# Reshaping a minibinder against a DUF192 domain-containing protein

Let's begin with the surface our binder covered. The target, a DUF192 domain-containing protein, presented a largely hydrophobic helix, an exposed strand edge and a scattering of aromatic side chains. A 94-residue minibinder lay across them with its sheet and one helix.

Here is the target: MKIKLRNSIIETDVADNPWKRMVGLSMSEKKNMFFPMPYESKWSLWMFAVKYPLKMIFIDKNKNVIDIKKAEPITSDPKTWKTYVPNKPCKYILETPFDLKVRIGDKLDW

And here is the starting binder: NLETIEITEEYEDIDEFIERIREIIREAEGKVYELQIPFRNYRVDLTIMWNPVKRRLYFDAFIRGRGPSGKEEHFFFESYSARHLLAFLEAVLG

Co-folded model of the target and the binder:
């Protein structure tokens, strides 16, 4: 899948069903992963399986970036188990291990 | 080619719910379980799915409902760890 941001193209895999989510989570390679949510809401993400530092880009139903959060890998210590909640409702989440040039307020297109 | 088992079951007690999930995990190798579980004021949509390549169970969950404060809550979880799933369910619903 290709996401357009101004003059740039972001390539990403898509996890829009349980099978694709399962396969995506099993991959060892660092990749962008795009999550369409069932509906727009302030989804609380429980990140027990994060393998490397990720930037979570929260996108509303109008394809605007409304929040960005950083997720860190967890350990077996429950004190490291974090929850991430966007400041505004989101319909889509783009997870990236890369330093993408995306900012809150950006309009995406796909 | 995996057998898919769809379950709709209602629970009010967290210990009974957790024990049911442990039971399903013990039976889930080679299968896909799709569960729709009303739990008090929540709805739990849970997938327990065998990954034949990794030879491990995958878990994902969507939980929506009105928490004790009256506030609408929406949770998403995914993991290859049953321990993480059970901790998540206890934390949200317990």
């Amino acid at each position: 899948m290709k996401i357009k941001l101004r003059n740039s193209i972001i390539e990403t895999d898509v996890a829009d069903n349980p099978w694709k989510r399962m396969v995506g989570l099993s991959m060892s390679e660092k990749k962008n992963m795009f999550f369409p949510m069932p509906y727009e809401s302030k989804w609380s993400l429980w990140m027990f399986a994060v393998k490397y530092p990720l930037k979570m880009i929260f996108i509303d139903k109008n394809k605007n970036v409304i929040d960005i959060k950083k997720a860190e890998p967890i350990t077996s210590d429950p004190k490291t188990w974090k929850t991430y909640v966007p400041n505004k409702p989101c319909k889509y989440i783009l997870e990236t291990p890369f330093d993408l040039k995306v900012r809150i307020g950006d309009k995406l297109d796909w | 080619n995996l057998e898919t088992i769809e379950i709709t079951e209602e629970y009010e007690d967290i210990d009974e719910f957790i024990e049911r999930i442990r039971e399903i995990i013990r039976e889930a190798e080679g299968k896909v379980y799709e569960l729709q579980i009303p739990f008090r004021n929540y709805r739990v949509d849970l997938t327990i799915m065998w990954n034949p390549v990794k030879r491990r169970l995958y878990f994902d969950a969507f939980i929506r409902g009105r928490g004790p404060s009256g506030k609408e809550e929406h949770f998403f979880f995914e993991s290859y760890s049953a321990r993480h799933l059970l901790a998540f369910l206890e934390a949200v619903l317990g």

Every structure and every change in binding here was computed, and none was measured at the bench.

The binder's fifth strand paired with the target's strand edge, making backbone hydrogen bonds to Ser44 and Trp46. Its third and fourth strands covered target Pro18, Trp19, Arg21, Met22 and Leu25, while its second helix met target Trp46, Phe48 and Trp81. A script chose the replacements, and each mutant was compared with the baseline, meaning the best design up to that point.

## F76I

Binder Phe76 sat in the paired strand, its ring against target Arg21, Met37 and Leu45. With F76I applied, predicted binding was greatly reduced, and the starting design stayed. The mutant could not be placed reliably on the target. Isoleucine is hydrophobic too, but its short, branched shape probably could not fill the ring's space.

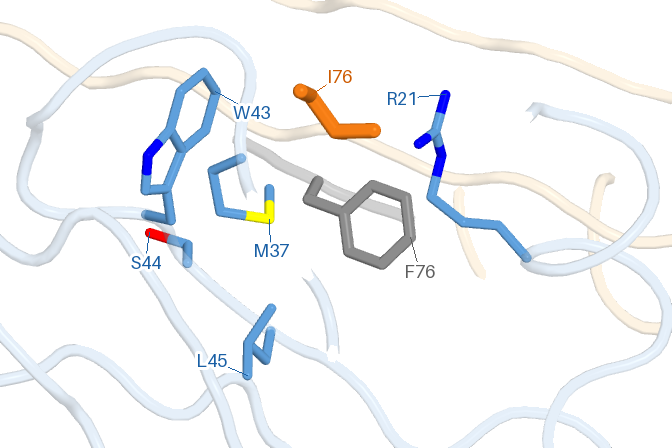
F76I, with the old side chain gray, the new one orange, and target residues including Arg21, Met37 and Leu45 blue. In every panel, a dashed line is a polar contact in that particular model; a bond that most other predictions lack is treated as absent in the text.

## R64H

On the binder's fourth strand, Arg64 only grazed target Tyr39. Under R64H, modelled binding was better, and this mutant became the baseline. His64 hydrogen-bonded to Tyr39, perhaps because its compact ring held a polar atom at a suitable distance. Elsewhere, binder Leu2 and Val32 picked up target Trp19 and binder Phe76 reached target Phe35, while binder Val92 lost target Trp46.

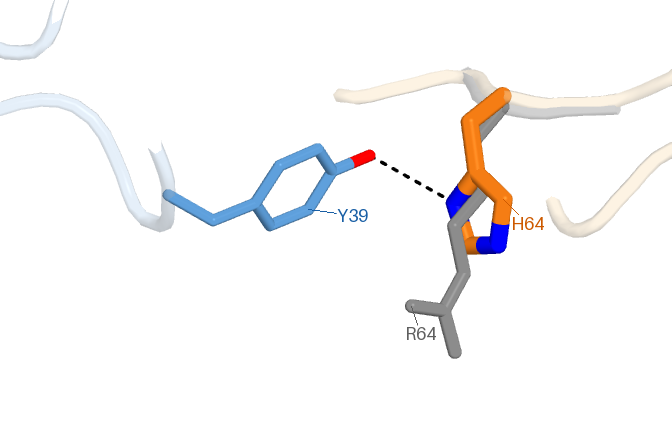
R64H beside target Tyr39.

## L2M+F76Y

Binder Leu2, in a loop, now touched target Trp19, and binder Phe76 touched target Arg21, Phe35 and Met37. The model suggested that L2M+F76Y left affinity about where it was, so the baseline stood. Met2 scarcely reached Trp19, while Tyr76 kept the strand pairing and lay against target Arg21, Met37 and Leu45. Another six-membered aromatic ring apparently served here.

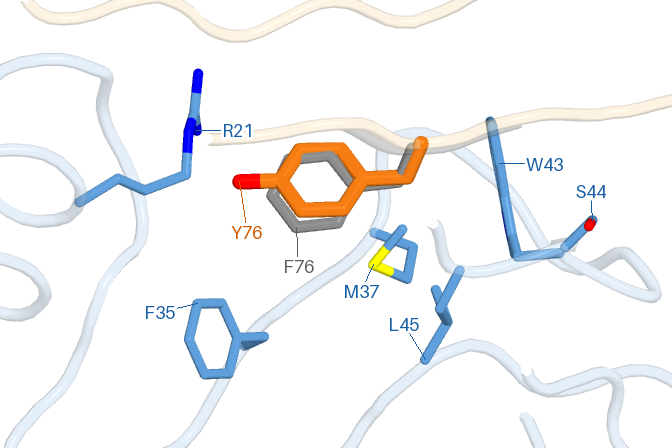
F76Y among target Arg21, Phe35, Met37 and Leu45.

## M49Q+Y58W

Both binder positions faced the target helix, Met49 covering its Pro18, Trp19 and Met22, and Tyr58 its Arg21, Met22 and Leu25. As a result of M49Q+Y58W, computed affinity decreased sharply, and the pair was dropped. No dependable complex emerged. Glutamine may have been too polar or tryptophan too bulky, but we cannot separate the two.

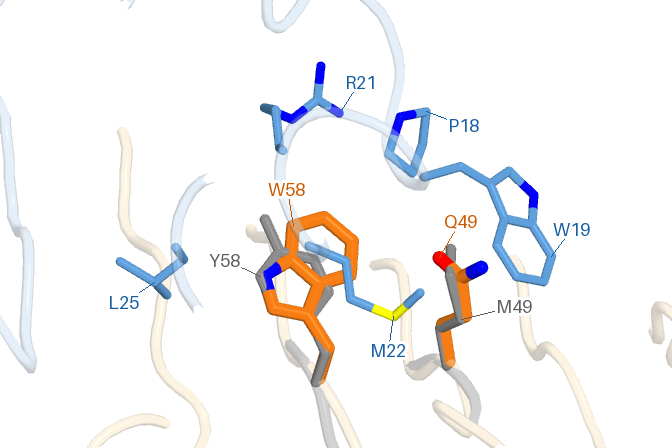
M49Q+Y58W laid onto the baseline pose, near target Pro18, Trp19, Met22 and Leu25.

## F76E

Recall that the binder's Phe76 ring rested on target Arg21, Phe35 and Met37. When F76E went into the binder, predicted affinity fell steeply, and we kept the baseline. The binding mode became uncertain. You might have expected glutamate to pair with Arg21, but putting a charge in mostly greasy surroundings, and losing the ring, likely cost more.

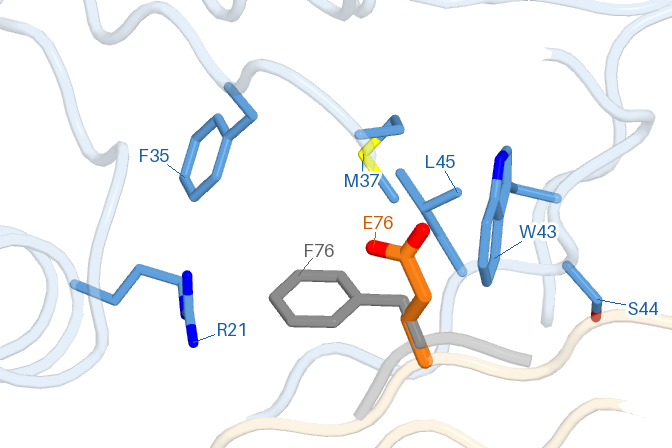
F76E overlaid on the baseline pose, with target Arg21, Phe35 and Met37.

## Y58D

Binder Tyr58 reached from the fourth strand to target Arg21, Met22 and Leu25. Given Y58D, the model expected much diminished binding, and the replacement was discarded. There was no trustworthy pose to inspect. Plausibly, a negative charge was unwelcome beside those hydrophobic residues and near binder Asp60, which already formed a salt bridge with target Arg21.

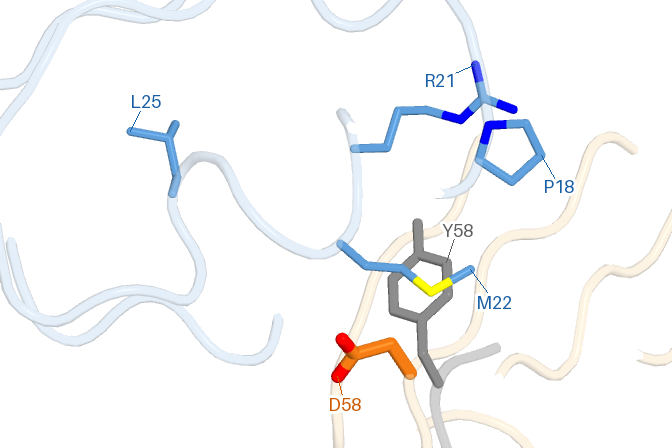
Y58D facing target Arg21, Met22 and Leu25.

## M49I+F75H

Binder Met49, on the third strand, covered target Pro18, Trp19 and Met22, while binder Phe75, on the fifth, touched target Ser44. With M49I+F75H applied, predicted binding was enhanced, and both joined R64H in the baseline. Ile49 kept the same partners. His75 retained Ser44 and added packing and a hydrogen bond with target Trp46. Binder Val92 also regained Trp46, while binder Phe76 lost target Phe35. The new bond or isoleucine's preference for strands could have helped, but neither replacement was tested alone.

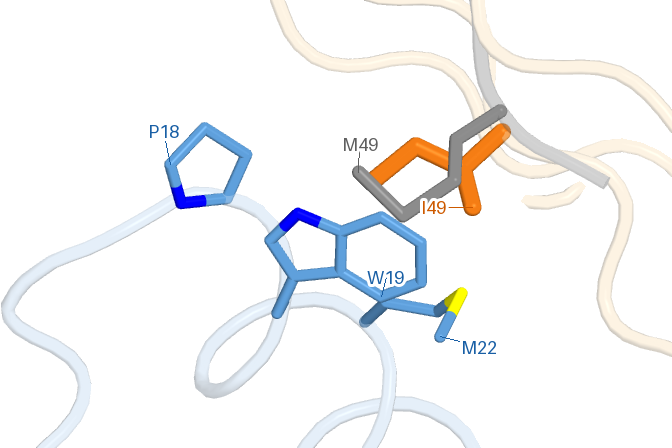
M49I against target Pro18, Trp19 and Met22.

## K54H+Y58N

The binder's loop residue Lys54 leaned on target Ser26, and its Tyr58 on target Arg21, Met22 and Leu25. Under K54H+Y58N, modelled binding was essentially unaffected, and neither was kept. His54 only brushed Ser26, and Asn58 retained just Met22. Binder Tyr80 let go of those two target residues, but binder Asn51 and Glu78 formed hydrogen bonds to them, possibly compensating. So the ring at 58 seemed dispensable here, hinting that aspartate's trouble had been its charge.

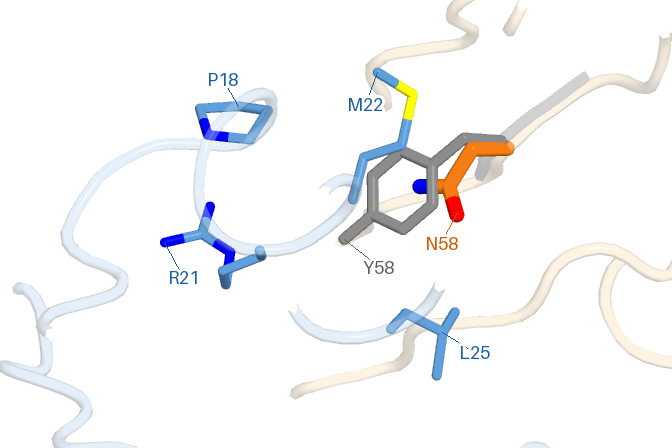
Y58N alongside target Arg21, Met22 and Leu25.

## F76D

In this baseline, binder Phe76 nestled against target Arg21, Met37 and Leu45. The model suggested that F76D left affinity far lower than before, so phenylalanine stayed. No convincing arrangement was found. Like glutamate, aspartate presumably brought charge to a site better suited to a flat, nonpolar face.

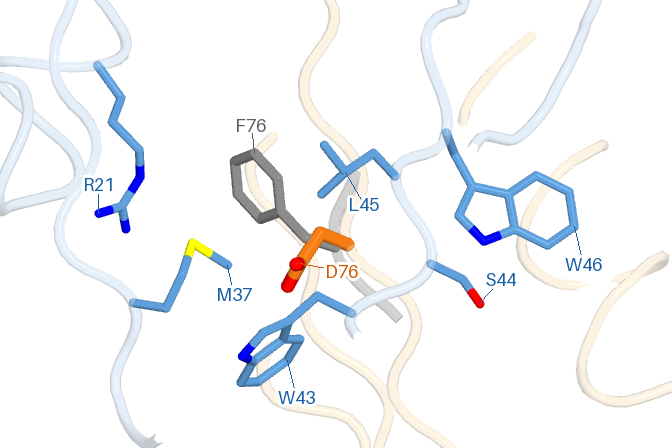
F76D superimposed on the baseline pose, among target Arg21, Met37 and Leu45.

## H74M+Y80W

Binder His74, in the paired strand, hydrogen-bonded to target Tyr39 and Ser41 and touched target Trp43. The binder's loop residue Tyr80 covered target Met22, Leu25 and Ser26. As a result of H74M+Y80W, computed affinity decreased greatly, and the baseline remained. With no reliable pose, either lost hydrogen bonds at 74 or crowding at 80 could explain it.

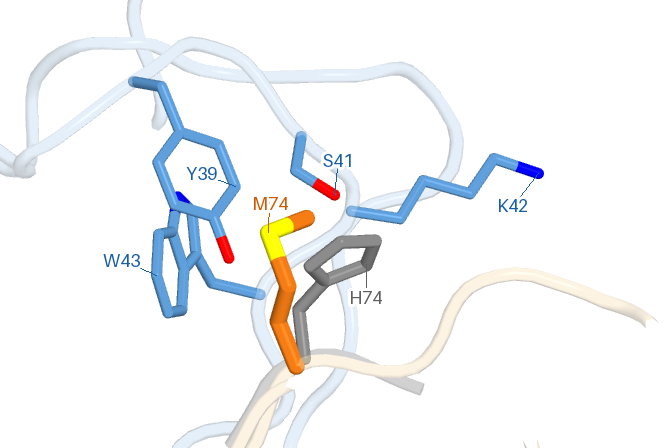
H74M laid onto the baseline pose, beside target Tyr39, Ser41 and Trp43.

## L2Q+H74L

By now binder Leu2 had no stable contact, whereas binder His74 held its bonds to target Tyr39 and Ser41. When L2Q+H74L went in, predicted affinity fell a long way, and the pair was set aside. The complex was poorly defined. Suspicion fell mainly on Leu74, whose side chain cannot hydrogen-bond, although Gln2 could not be cleared.

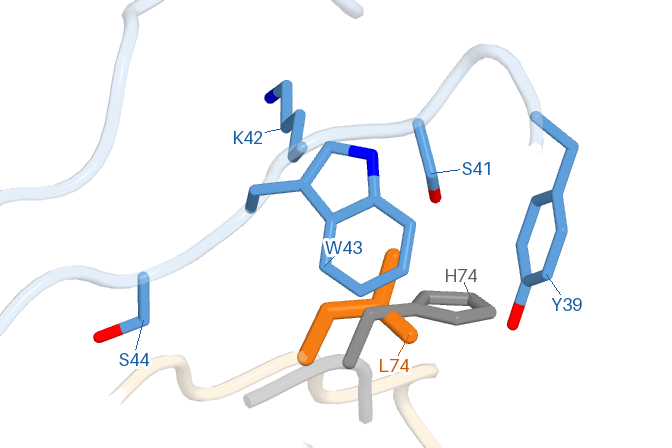
H74L near target Tyr39, Ser41 and Trp43.

## E78Y+F88Y

Glu78, on the binder's fifth strand, touched target Leu25, and Phe88, on its second helix, touched target Trp46. Given E78Y+F88Y, the model expected roughly unaltered binding, and the baseline stood. Both tyrosines kept those partners, and Tyr78 added target Phe35 and a hydrogen bond to target Glu95. The contacts did not explain why no gain followed.

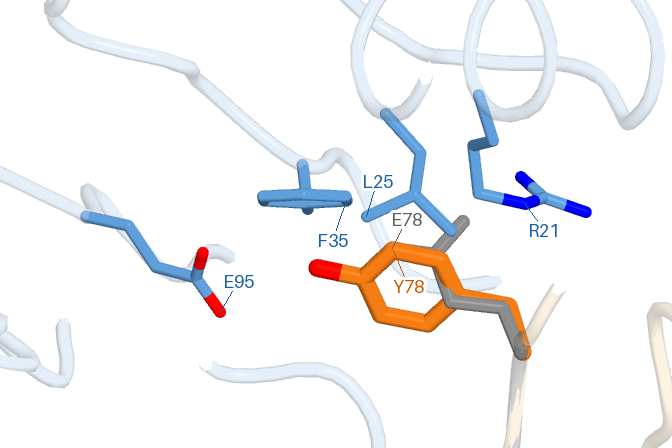
E78Y with target Leu25, Phe35 and Glu95.

## H74Y

Here binder His74 changed alone, in its niche among target Tyr39, Ser41 and Trp43. With H74Y applied, predicted binding was severely reduced, and histidine was retained. The mutant found no well-supported position. Tyrosine is aromatic and can hydrogen-bond, so histidine's smaller size and the placement of its nitrogens probably mattered.

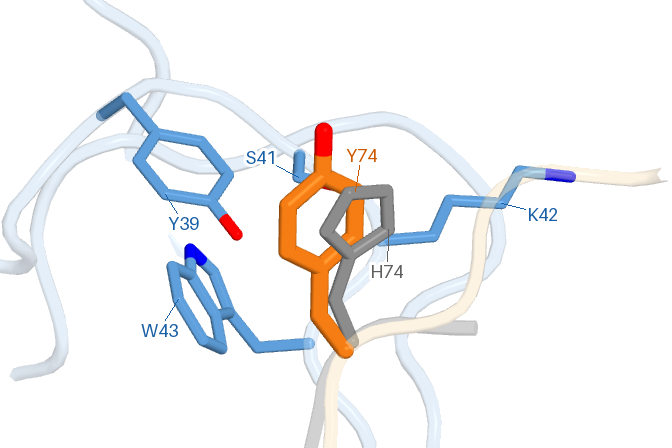
H74Y overlaid on the baseline pose, with target Tyr39, Ser41 and Trp43.

## K54N

Binder Lys54 touched only target Ser26. Under K54N, computed binding was about the same, and the replacement was not carried forward. Asn54 hardly reached Ser26, much like histidine earlier, suggesting that this contact contributed little.

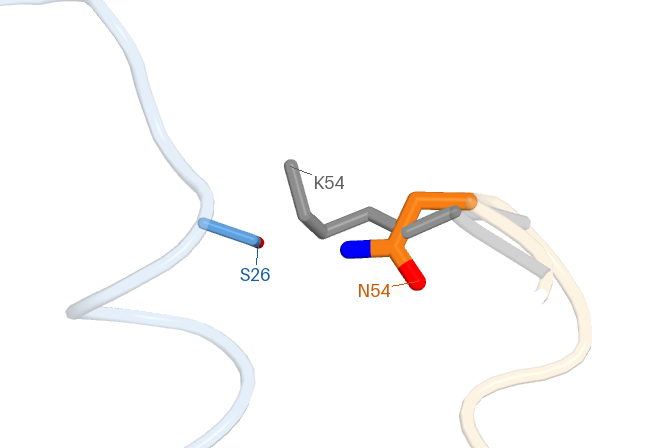
K54N next to target Ser26.

## Y80F

Binder Tyr80 lay over target Met22, Leu25 and Ser26, and hydrogen-bonded to the Met22 backbone. The model suggested that Y80F left affinity roughly where it was, so tyrosine stayed. Phe80 kept the packing without the bond, implying that the hydroxyl was optional.

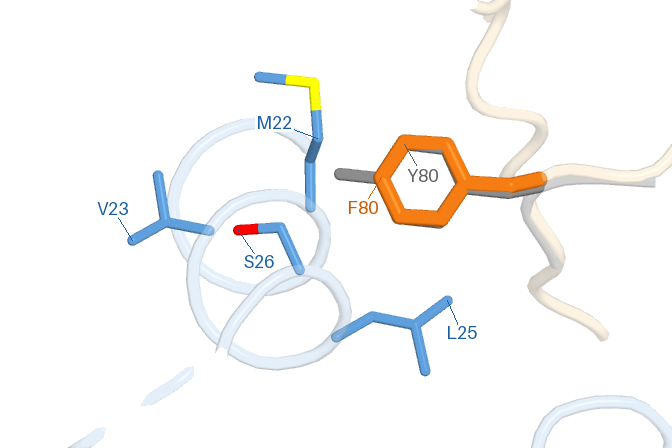
Y80F over target Met22, Leu25 and Ser26.

## S79I+Y80S

Binder Ser79, ending the fifth strand, skimmed target Leu25 and Ala49, while its neighbour Tyr80 covered target Met22, Leu25 and Ser26. As a result of S79I+Y80S, predicted affinity decreased steeply, and both were dropped. Ile79 made no lasting contact, and Ser80 merely grazed Ala49. Binder Tyr58 also lost Leu25, and binder Phe77 lost target Phe48. Removing the ring at 80 was a likely cause, though Ile79 may have contributed.

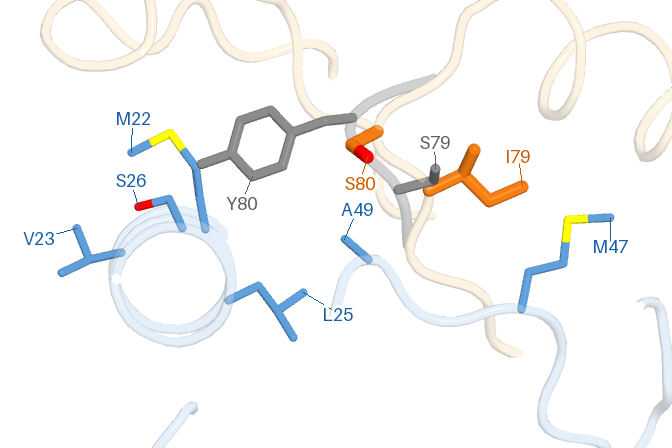
S79I+Y80S with target Met22, Leu25, Ser26 and Ala49.

## F77E+A87R

The binder's strand residue Phe77 sat against target Trp46 and Phe48, and its helix residue Ala87 against target Trp81. When F77E+A87R went in, modelled affinity fell heavily, and the baseline was kept. No credible complex remained. Both replacements brought charge to an aromatic patch, and either might have disrupted its packing.

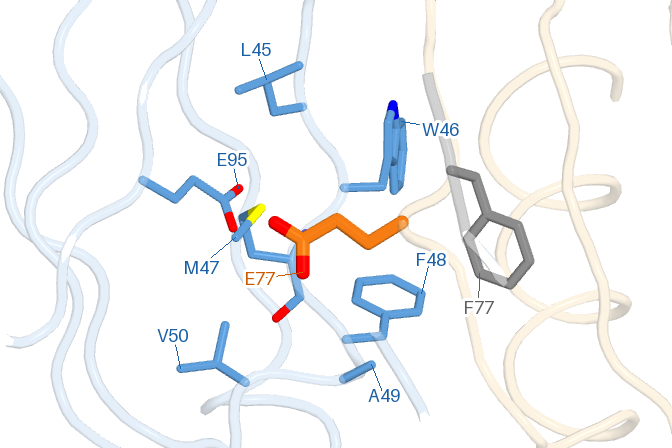
F77E superimposed on the baseline pose, near target Trp46 and Phe48.

## What this target wants from a binder

The best design overall was M49I+R64H+F75H, with a confidently modelled interface and predicted binding far better than at the start.

Here is its sequence: NLETIEITEEYEDIDEFIERIREIIREAEGKVYELQIPFRNYRVDLTIIWNPVKRRLYFDAFIHGRGPSGKEEHHFFESYSARHLLAFLEAVLG

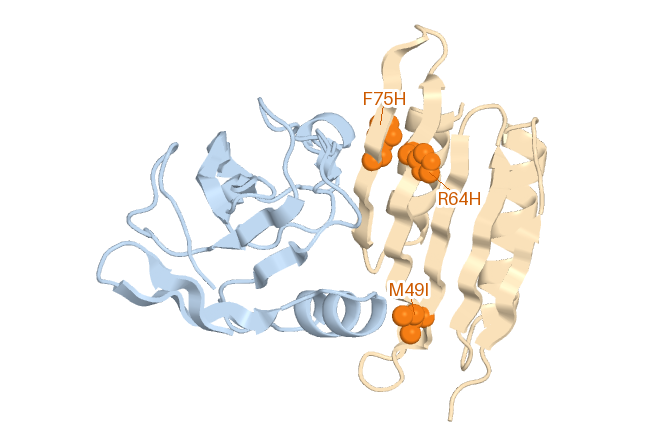
The whole final complex, with the target pale blue, the binder pale orange and the M49I+R64H+F75H side chains as orange spheres.

So what should you take home? The predictions favored a binder strand paired with target Ser44 and Trp46, carrying histidine at 74 and phenylalanine or tyrosine at 76. Over the target helix, they favored a ring at binder position 80, with or without its hydroxyl. They also preferred binder Ile49 and His75, taken together, and His64, although its bond to target Tyr39 was not among the final contacts. Binder Phe77, Ala87 and Phe88 gave the target's aromatic patch a nonpolar partner.

Binder positions 54, 78 and 88 tolerated the replacements tried, without predicted gain. The predictions argued against isoleucine or an acid at 76, aspartate at 58, giving up histidine at 74, and charging 77 and 87 together.